The face of the target that this binder covers has three neighbouring parts: a polar loop with a few oily side chains, a strand surface where a tryptophan and a leucine sit beside charged residues, and a helix lined with aromatic and oily groups. The target is the ribosomal silencing factor RsfS from Desulfobacterales, a protein whose family keeps the two ribosomal subunits from joining. Every structure and every effect on binding described here is computed, not measured in a laboratory.

Target sequence: MKNDPYPDIDVYLDAVSGKKARDIVALDVRGLTSIADVFIVCGGLSNRQVTAIADHIQITLKKDSGIRPLSVEGKKGGRWVLLDYGDVVIHVFLETERKFYDLEGLWTDAGRIPVKSDESP
Starting binder sequence: SKELKKKVKKANKKIKKEFKKIRKEFRKDPEEGSKKLEKFLSVEEIKEKYGVDPEAIKPEVITQLPMLGLDSERIPKIAQKFKEAVKEVRKQQ

Modelled complex:
């Protein structure tokens, strides 16, 4: 069992949480792939909501922390948006597409980084 | 195993290189790009190029499909075809 903490991704999780993103999951993929250290996966109910979530993430990270993506893919279609921030890659799915691709199932060996989903008991 | 992890890492590097090439082809000629992508993800290519458990490369391939710059309507069809090709290779092992 490793004593190393999960990567500090709070700034990314805060940005994702700010616009009604659904079912946010953070996967620690260090040692499993060279794509990133962490995948953040979340969903939206419509193509427009998915695009709006992706836009909000980009705007928030830029304004609050000066963080810009290396690349953004799929934003126009609003079915699967990939925001590549280097060590963190954010996947914003239309909910139906999320179920089809099952990225969480593809990466079952990844550790789950705790996500603050509810501040109230 | 350590040896298997090295083989998967090498295969994944090759996948990244091919995806960059195929992205360029899609920009120039979408029909030719589609043809090359389909060949790259075929049963024949999986068997010939990777030499590892085909399930080991599936997460890398699927997760990187958006980097091809395709419209989001094509991605599910490609993902489905690839998942089927991986299953076919597994049955033959």
């Amino acid at each position: 069992m490793k004593n190393d903490p999960y990567p500090d991704i709070d700034v990314y999780l805060d940005a994702v949480s700010g616009k009604k993103a659904r079912d946010i999951v953070a996967l620690d993929v260090r040692g499993l792939t060279s794509i990133a250290d962490v995948f953040i996966v979340c969903g939206g109910l419509s193509n427009r909501q998915v695009t709006a979530i992706a836009d909000h993430i980009q705007i928030t990270l830029k304004k609050d922390s000066g963080i810009r993506p290396l690349s953004v893919e799929g934003k126009k279609g609003g079915r699967w948006v990939l925001l590549d921030y280097g060590d963190v890659v954010i996947h914003v799915f239309l909910e139906t597409e999320r179920k089809f691709y099952d990225l969480e199932g593809l990466w079952t060996d990844a550790g789950r980084i705790p996500v603050k989903s509810d501040e109230s008991p | 195993s350590k040896e298997l992890k090295k083989k998967v890492k090498k295969a994944n590097k090759k996948i990244k290189k091919e995806f960059k090439k195929i992205r360029k082809e899609f920009r120039k000629d979408p029909e030719e790009g589609s043809k090359k992508l389909e060949k790259f993800l075929s049963v024949e290519e999986i068997k010939e190029k990777y030499g590892v458990d085909p399930e080991a490369i599936k997460p890398e391939v699927i997760t990187q499909l958006p980097m091809l710059g395709l419209d989001s309507e094509r991605i599910p069809k490609i993902a489905q075809k690839f998942k089927e090709a991986v299953k076919e290779v597994r049955k033959q092992q």

Let's place the residues. The target's loop runs from Gly31 to Ile35, its strands offer Glu73, Trp80 and Leu82, and its helix offers Glu97, Phe100, Tyr101 and Leu106, with Trp107 just beyond. The binder's helix 1 faces the loop and Glu73, its helix 4 crosses the middle, and its helix 5 lies along Arg79, Trp80 and the aromatic helix. The starting design is our first baseline.

Would Ser72Thr/Ile75Glu/Ala79Val, all on helix 5, strengthen how the binder grips the target?

Prediction: No, it weakens the grip, and by a large margin. In the baseline, Ser72 packs against the target's Arg79, Ile75 against Trp80 and Tyr101, and Ala79 against Tyr101. The pose shifts, and none of the three new residues keeps a steady contact. Binder Lys16 also loses its hydrogen bond to target Ser34. Acidic Glu75 is probably a poor stand-in for an oily residue beside two aromatics, though the round can't separate the three mutations. The baseline stays.

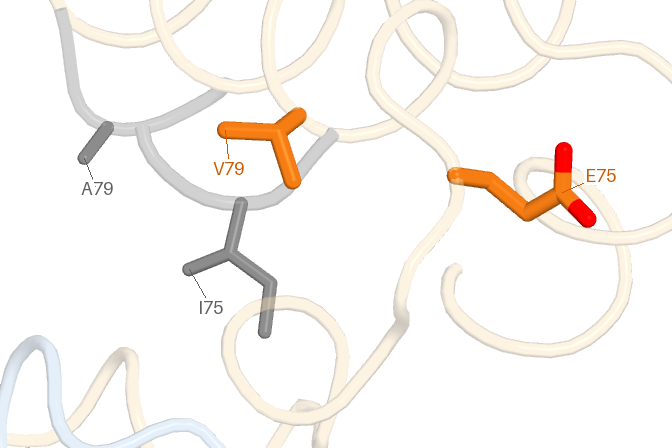
Ala79Val and Ile75Glu, with the old side chains in gray and the new ones in orange; no target residue, which would be blue, is close enough to be drawn. The close-ups each come from a single predicted structure, whose polar contacts are dashed; the text counts only contacts that most of the models share.

Would you expect Arg23Ala/Glu60Gln/Thr63Arg to help this binder engage the target?

Prediction: No, it should hinder engagement severely. The model no longer settles on a trustworthy pose, so we can only discuss what was at stake. Arg23 on helix 1 forms a salt bridge with target Glu73. On helix 4, Glu60 hydrogen-bonds to Thr33 and packs on Ile35, while Thr63 touches Ile35 and Phe39 and hydrogen-bonds to Trp107. Alanine has no charge to offer Glu73, which may be part of the trouble. The baseline is unchanged.

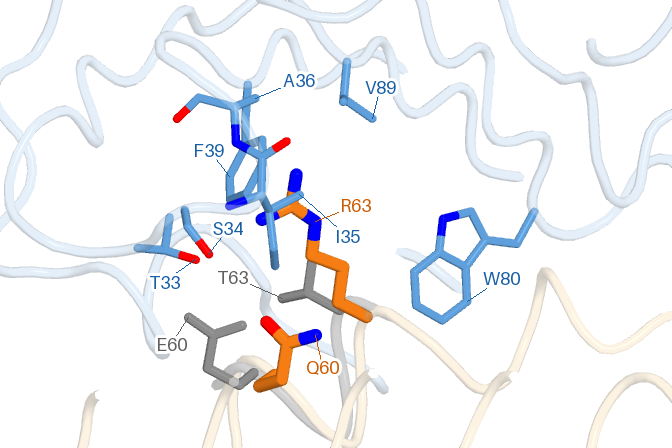
Thr63Arg and Glu60Gln laid onto the earlier design's pose, near target residues Thr33, Ile35, Phe39 and Trp80.

Can you tell me, is the Pro59Ile/Ile62Trp/Pro66Phe variant, with three larger side chains on helix 4, better, worse, or the same as the baseline for binding the target?

Prediction: Worse, and by a lot. Oddly, the new residues do make contacts. Ile59 packs on target Leu32, Thr33 and Trp107, Trp62 on Tyr101 and Leu106, and Phe66 on Trp80, Val81 and Leu82. But binder Lys16 loses its hydrogen bond to Ser34, Thr63 loses its own to Trp107, and Ser72 leaves Arg79. Perhaps the added bulk upsets the fit of its neighbours. We keep the baseline.

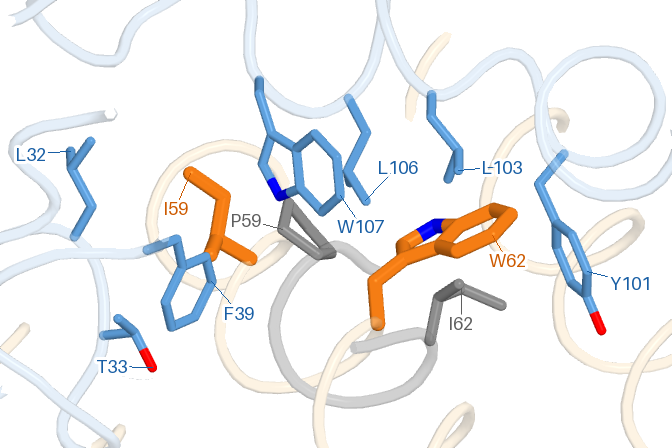
Pro59Ile and Ile62Trp beside target residues Leu32, Tyr101, Leu106 and Trp107.

Could Ser72Leu, a single mutation on helix 5, give the binder a tighter hold on the target?

Prediction: No, a much looser hold. Ser72 is small and polar and rests against the target's Arg79. With leucine there, the model finds no dependable pose, so the new contacts are unknown. An oily side chain is likely a bad match for a charged arginine. Because this mutation comes alone, the loss belongs to it. The baseline stands.

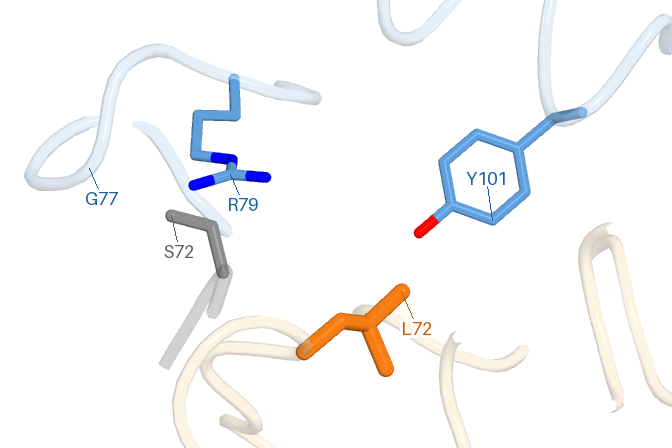
Ser72Leu laid onto the earlier design's pose, near target residues Gly77, Arg79 and Tyr101.

Real talk: is Pro59His/Pro66Lys/Met67Pro on helix 4 bad news for binding?

Prediction: Yes, binding suffers badly. Again no pose can be relied on. In the baseline, Pro59 packs on target Leu106 and Trp107, Pro66 packs on Trp80 and Leu82, and Met67 only grazes Glu73. Lysine at 66 would put a charge where an oily residue had met oily and aromatic ones, a plausible but untested cause. Nothing is carried forward.

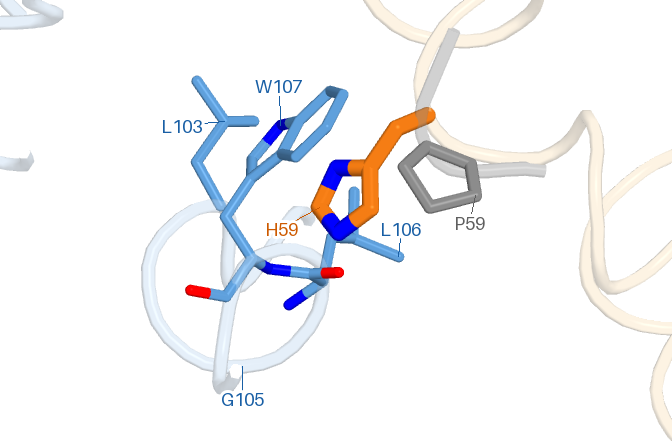
Pro59His laid onto the earlier design's pose, near target residues Leu103, Gly105, Leu106 and Trp107.

How would you classify the effect of Lys16Arg, on helix 1, on binding to the target: increased, decreased, or unchanged?

Prediction: Increased, plainly. Lys16 makes one hydrogen bond to target Ser34. Arg16 hydrogen-bonds to the backbone of Ser34 and also packs on Ser34 and Ile35. Nearby, binder Asn12 gains a hydrogen bond to the backbone of Leu32. The positive charge is kept, so arginine's larger side chain may be what helps. Arg16 joins the baseline.

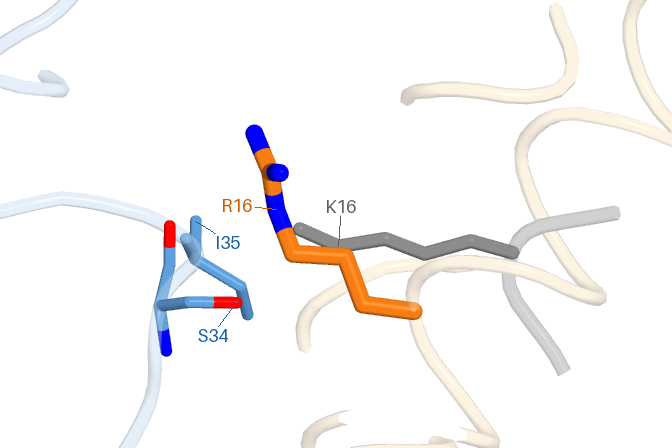
Lys16Arg at the target's loop residues Ser34 and Ile35.

Would Lys9Phe/Ser72Asp/Pro76Arg, one mutation on helix 1 and two on helix 5, strengthen how the binder grips the target?

Prediction: Yes, it strengthens binding clearly. Lys9 was merely near target Gly31, whereas Phe9 packs on Gly31, Leu32 and Thr33. Asp72 packs on Gly77 and Arg79, and its side chain hydrogen-bonds to the backbone of Arg79. Pro76 had made loose contact around Phe100. Arg76 forms a salt bridge with Glu97, packs on Phe100 and Tyr101, and hydrogen-bonds to Tyr101 through its own backbone. Opposite charges now meet at Glu97, a likely benefit, but the three share the credit. All three enter the baseline.

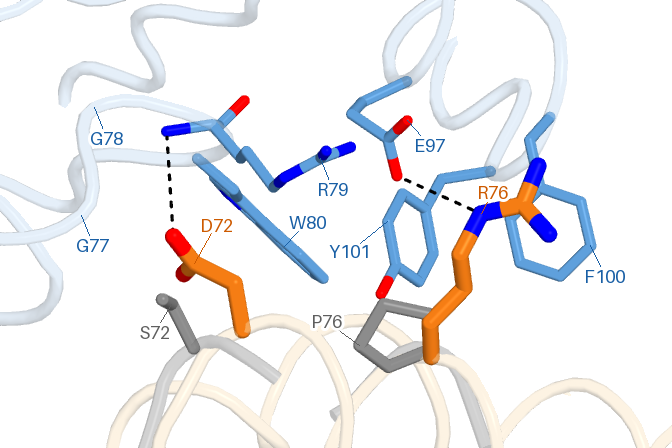
Ser72Asp and Pro76Arg near target residues Arg79, Glu97, Phe100 and Tyr101.

Would you expect Asn12His/Arg23Tyr/Glu60Gln to help this binder engage the target?

Prediction: No, it should hinder engagement, a plain loss. His12 keeps the hydrogen bond to the backbone of target Leu32 and adds packing on Thr33 and Trp107. Gln60 keeps the contacts Glu60 had with Thr33 and Ile35. Tyr23, however, finds no steady partner, and the salt bridge to Glu73 is gone. Binder Asp72 also drops its hydrogen bond to Arg79's backbone. The missing charge at 23 is a reasonable suspect, though not an isolated one. The baseline holds.

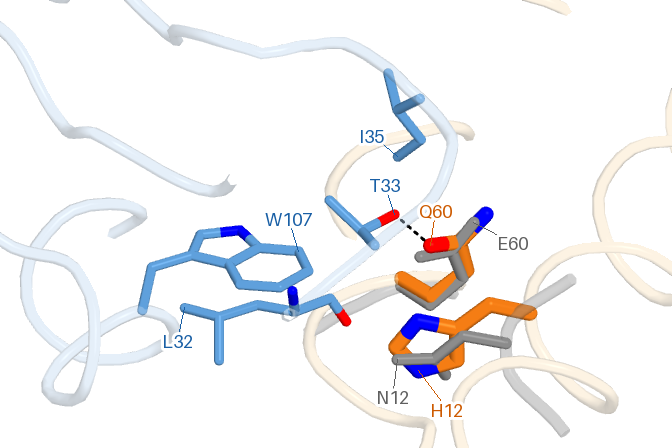
Glu60Gln and Asn12His near target residues Leu32, Thr33, Ile35 and Trp107.

Is the Lys83Met/Lys87Glu/Val89Phe variant, changed toward the end of helix 5, better, worse, or the same as the baseline for binding the target?

Prediction: Better, clearly so. Lys83 had hydrogen-bonded to the backbone of target Phe100, and Met83 packs on Phe100 instead. Residues 87 and 89 have no steady target contact before or after. Binder Ile75 gives up its packing on Tyr101 but still packs on Trp80. Oily methionine probably suits an aromatic neighbour, yet the contacts can't say what the other two contribute. All three join the baseline.

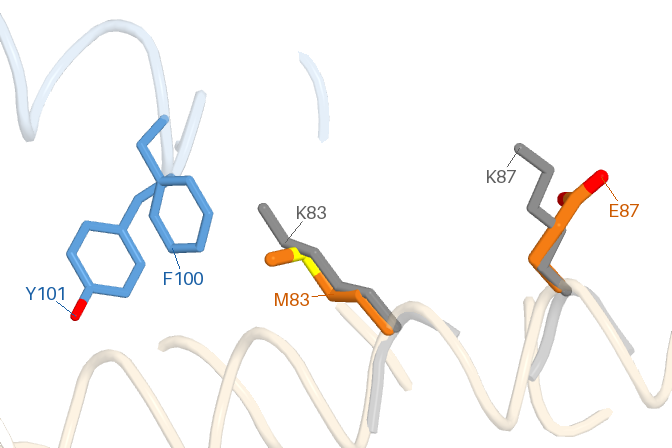
Lys83Met and Lys87Glu near target residues Phe100 and Tyr101.

Could Glu60Lys/Glu73Arg/Ile75Leu give the binder a tighter hold on the target? All three are binder residues; the target has a Glu73 of its own.

Prediction: No, a far looser hold. Lys60 only skims target Thr33, Ile35 and Trp107, without Glu60's hydrogen bond to Thr33. Leu75 leaves Trp80 and lightly meets Tyr101. Binder residue 73 has no steady contact either way. Elsewhere, Asn12 and Arg16 lose their hydrogen bonds to the loop's backbone. Reversing the charge at 60 may contribute, but the blame can't be divided. The baseline remains.

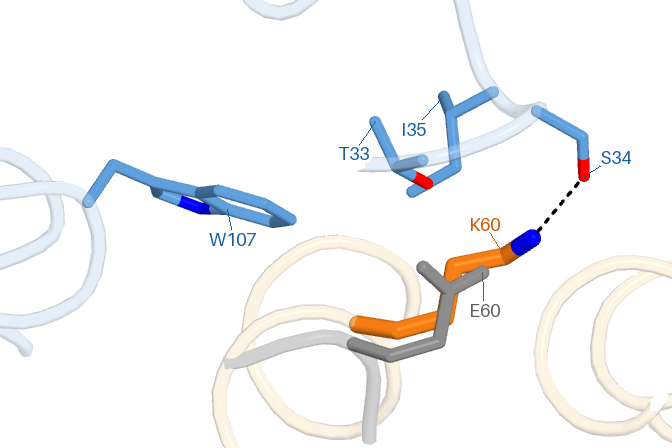
Glu60Lys near target residues Thr33, Ser34, Ile35 and Trp107.

Real talk: is Lys13Ala, alone on helix 1, bad news for binding?

Prediction: No, it's neutral news. Lys13 only brushes target Ser34, and so does Ala13. With so little contact to lose, removing the charge and length seems to cost nothing noticeable. It brings no gain either, so the baseline keeps Lys13.

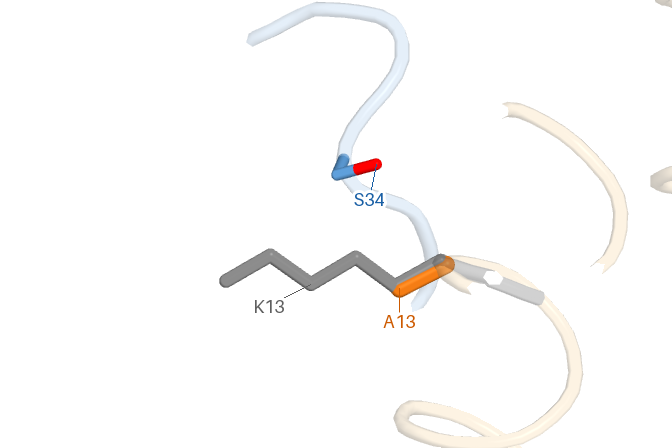
Lys13Ala near target residue Ser34.

How would you classify the effect of Arg16Lys/Ser42Asn/Gln64Leu on binding to the target: increased, decreased, or unchanged?

Prediction: Unchanged, or close to it. Lys16 keeps the hydrogen bond to Ser34's backbone and the packing on Ile35, but gives up a second hydrogen bond to Ser34 and the packing there. Leu64 still packs on target Ile35, as Gln64 did. Residue 42 sits in a binder loop with no steady contact. Arginine helped at 16 earlier, so something here may offset its loss; the contacts don't settle what. The baseline keeps Arg16, Ser42 and Gln64.

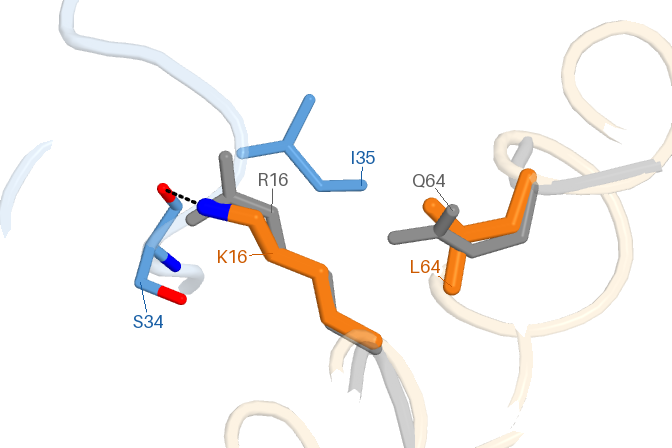
Arg16Lys and Gln64Leu near target residues Ser34 and Ile35.

Would Phe9Asn/Thr63Phe/Met67Ala strengthen how the binder grips the target?

Prediction: No, it weakens the grip drastically. No pose is reliable enough to read. At stake are Phe9's packing along target residues Gly31 to Ser34, Thr63's contacts with Ile35, Phe39 and Trp107, and Met67's packing on Leu82. Asparagine is smaller and more polar than phenylalanine, so it probably can't replace that packing. The baseline is kept.

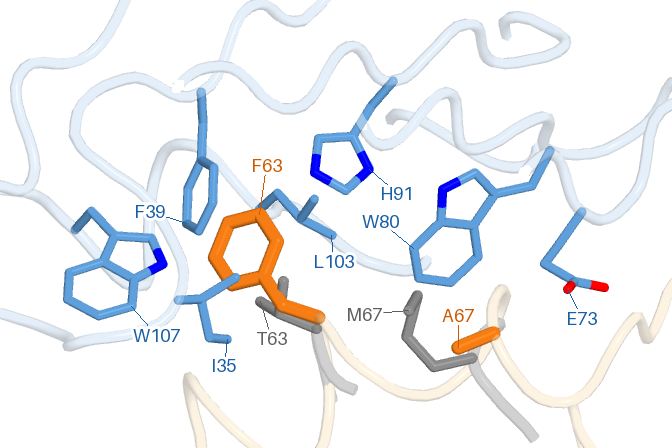
Thr63Phe and Met67Ala near target residues Ile35, Phe39, Trp80 and Trp107.

Would you expect Asn12Trp/Glu60Phe/Met67Gln to help this binder engage the target?

Prediction: No, it should hinder engagement heavily. The binder adopts a different pose. Trp12 now hydrogen-bonds to and packs on target Glu73, and Phe60 packs on Leu82, while Gln67 has no steady contact. The old hydrogen bonds from Asn12 to Leu32's backbone and from Glu60 to Thr33 are lost. Two bulky aromatics replacing polar residues may no longer suit the original arrangement. The baseline stays put.

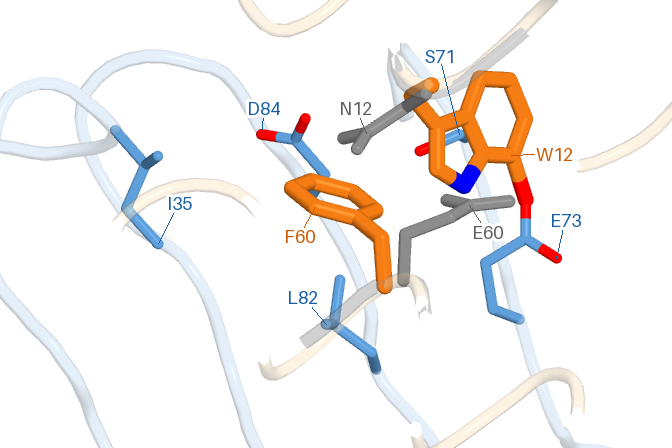
Glu60Phe and Asn12Trp, with the old binder laid onto the new pose, near target residues Ile35, Glu73 and Leu82.

Is the Asn12Phe/Pro59Phe/Glu60Tyr variant better, worse, or the same as the baseline for binding the target?

Prediction: Worse, by a wide margin. The model offers no pose to trust. Asn12 and Glu60 had supplied hydrogen bonds to the target's loop, and Pro59 had packed on Leu106 and Trp107. Phenylalanine at 12 cannot make a side-chain hydrogen bond, one possible factor among three mutations. We return to the baseline.

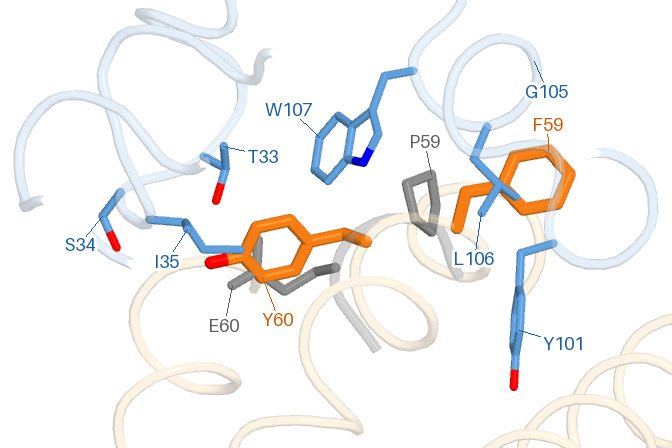
Pro59Phe and Glu60Tyr laid onto the earlier design's pose, near target residues Thr33, Ile35, Leu106 and Trp107.

Could Glu73Arg, made alone on the binder's helix 5, give a tighter hold on the target?

Prediction: No, the hold stays similar. Neither Glu73 nor Arg73 of the binder makes a steady contact with the target. Even a full reversal of charge seems to matter little here, presumably because the residue has no close partner. Glu73 remains in the baseline.

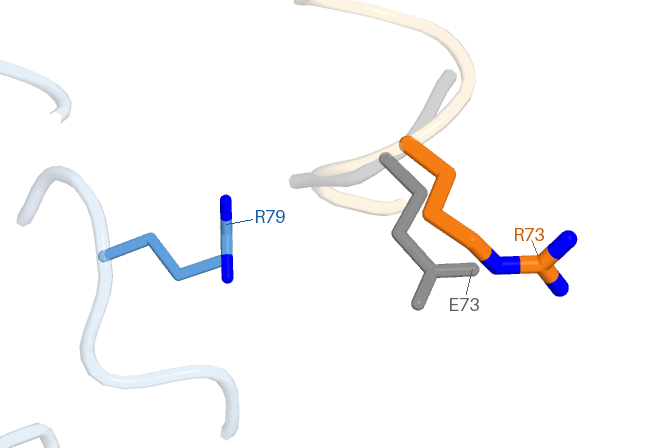
Glu73Arg on the binder, near target residue Arg79.

Real talk: is Lys13Asn/Ile62Arg/Ile75Val bad news for binding?

Prediction: Yes, binding suffers greatly, with no dependable pose. Lys13 barely meets the target, but Ile62 packs on Leu106 and Ile75 on Trp80. Arginine at 62 would set a charge against an oily leucine, which may well be costly. Valine's share of the loss is unknown. The baseline does not move.

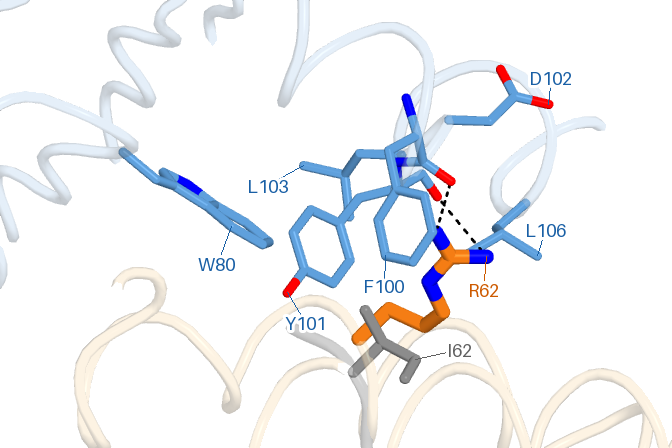
Ile62Arg near target residues Trp80, Tyr101, Leu103 and Leu106.

How would you classify the effect of Phe9Leu/Met67Phe/Glu73Arg on binding to the target: increased, decreased, or unchanged?

Prediction: Unchanged, near enough. Leu9 still packs on target Gly31, Leu32 and Thr33, though no longer on Ser34. Phe67 packs on Ile35, Leu82 and Asp84, more than Met67 reached. Arg73 packs on the target's Arg79, placing like charges close together. Small gains and losses may cancel. The baseline keeps its own residues.

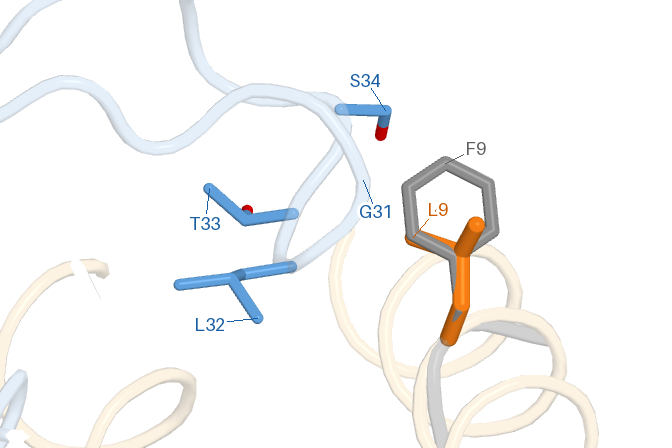
Phe9Leu near target residues Gly31, Leu32, Thr33 and Ser34.

Would Arg16Tyr/Pro59Leu/Pro66Trp strengthen how the binder grips the target?

Prediction: No, it weakens the grip by a large margin. Leu59 packs on target Phe39, Leu103 and Trp107, and Trp66 still packs on Trp80 and Leu82. But Tyr16 hardly meets Ser34 and Ile35, and its hydrogen bonds are gone. Binder Arg23 also loses its salt bridge with Glu73, and Ile62 its packing on Leu106. New oily contacts perhaps don't repay those polar losses. The baseline is retained.

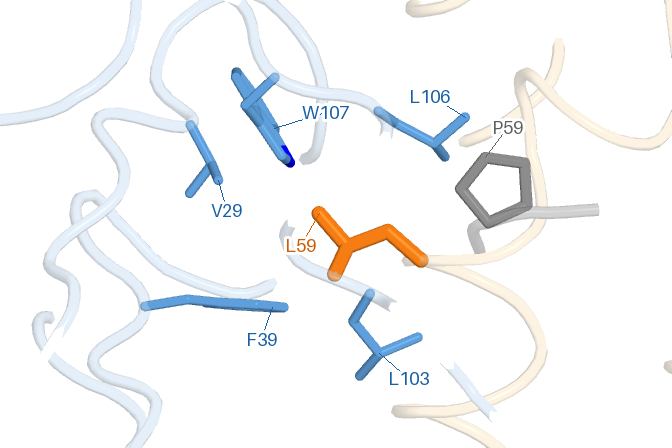
Pro59Leu near target residues Phe39, Leu103, Leu106 and Trp107.

The best design overall is therefore the one reached with Lys83Met/Lys87Glu/Val89Phe, which also carries Lys16Arg and Lys9Phe/Ser72Asp/Pro76Arg. Its binding is predicted to be far better than that of the starting design.

Final binder sequence: SKELKKKVFKANKKIRKEFKKIRKEFRKDPEEGSKKLEKFLSVEEIKEKYGVDPEAIKPEVITQLPMLGLDDERIRKIAQKFMEAVEEFRKQQ

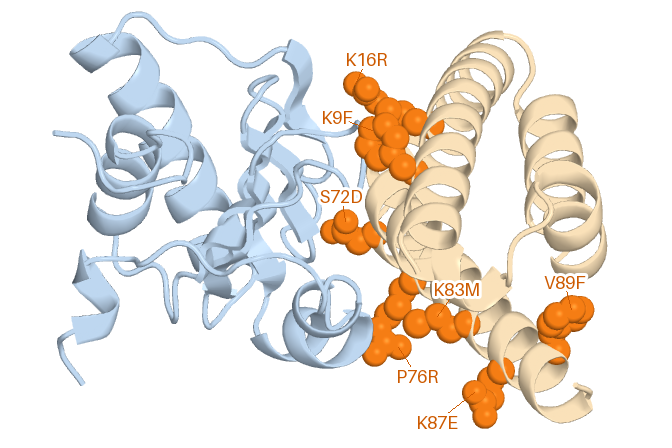
The whole final complex, with the target in pale blue, the binder in pale orange, and the side chains that differ from the start as orange spheres.

So what does this target want from a binder? Along its loop, the predictions favor an oily side chain at binder position 9, where phenylalanine and leucine both serve, and a long, positive one at 16. Asn12 and Glu60 are best left alone: every group that changed them lost, although histidine at 12 and glutamine at 60 kept their local contacts. Arg23 should probably stay to pair with target Glu73.

In the middle, they favor keeping Pro59, Ile62, Thr63 and Pro66, since no group that altered them did well, even when larger side chains added contacts. Position 64 accepts leucine, and 67 seems to want an oily residue of some size, methionine or phenylalanine.

On helix 5, they favor aspartate at 72 by Arg79, Ile75 on Trp80, arginine at 76 for Glu97, and methionine at 83 against Phe100. Ala79 was changed only once, in a losing group, so keeping it is the cautious choice. Positions 13 and 73 look forgiving. Above all, avoid leucine at 72, the one large loss pinned to a single mutation, and be wary of charges facing the oily patches or bulk forced into helix 4. Most of the other lessons come from mutations made together, so hold them more loosely.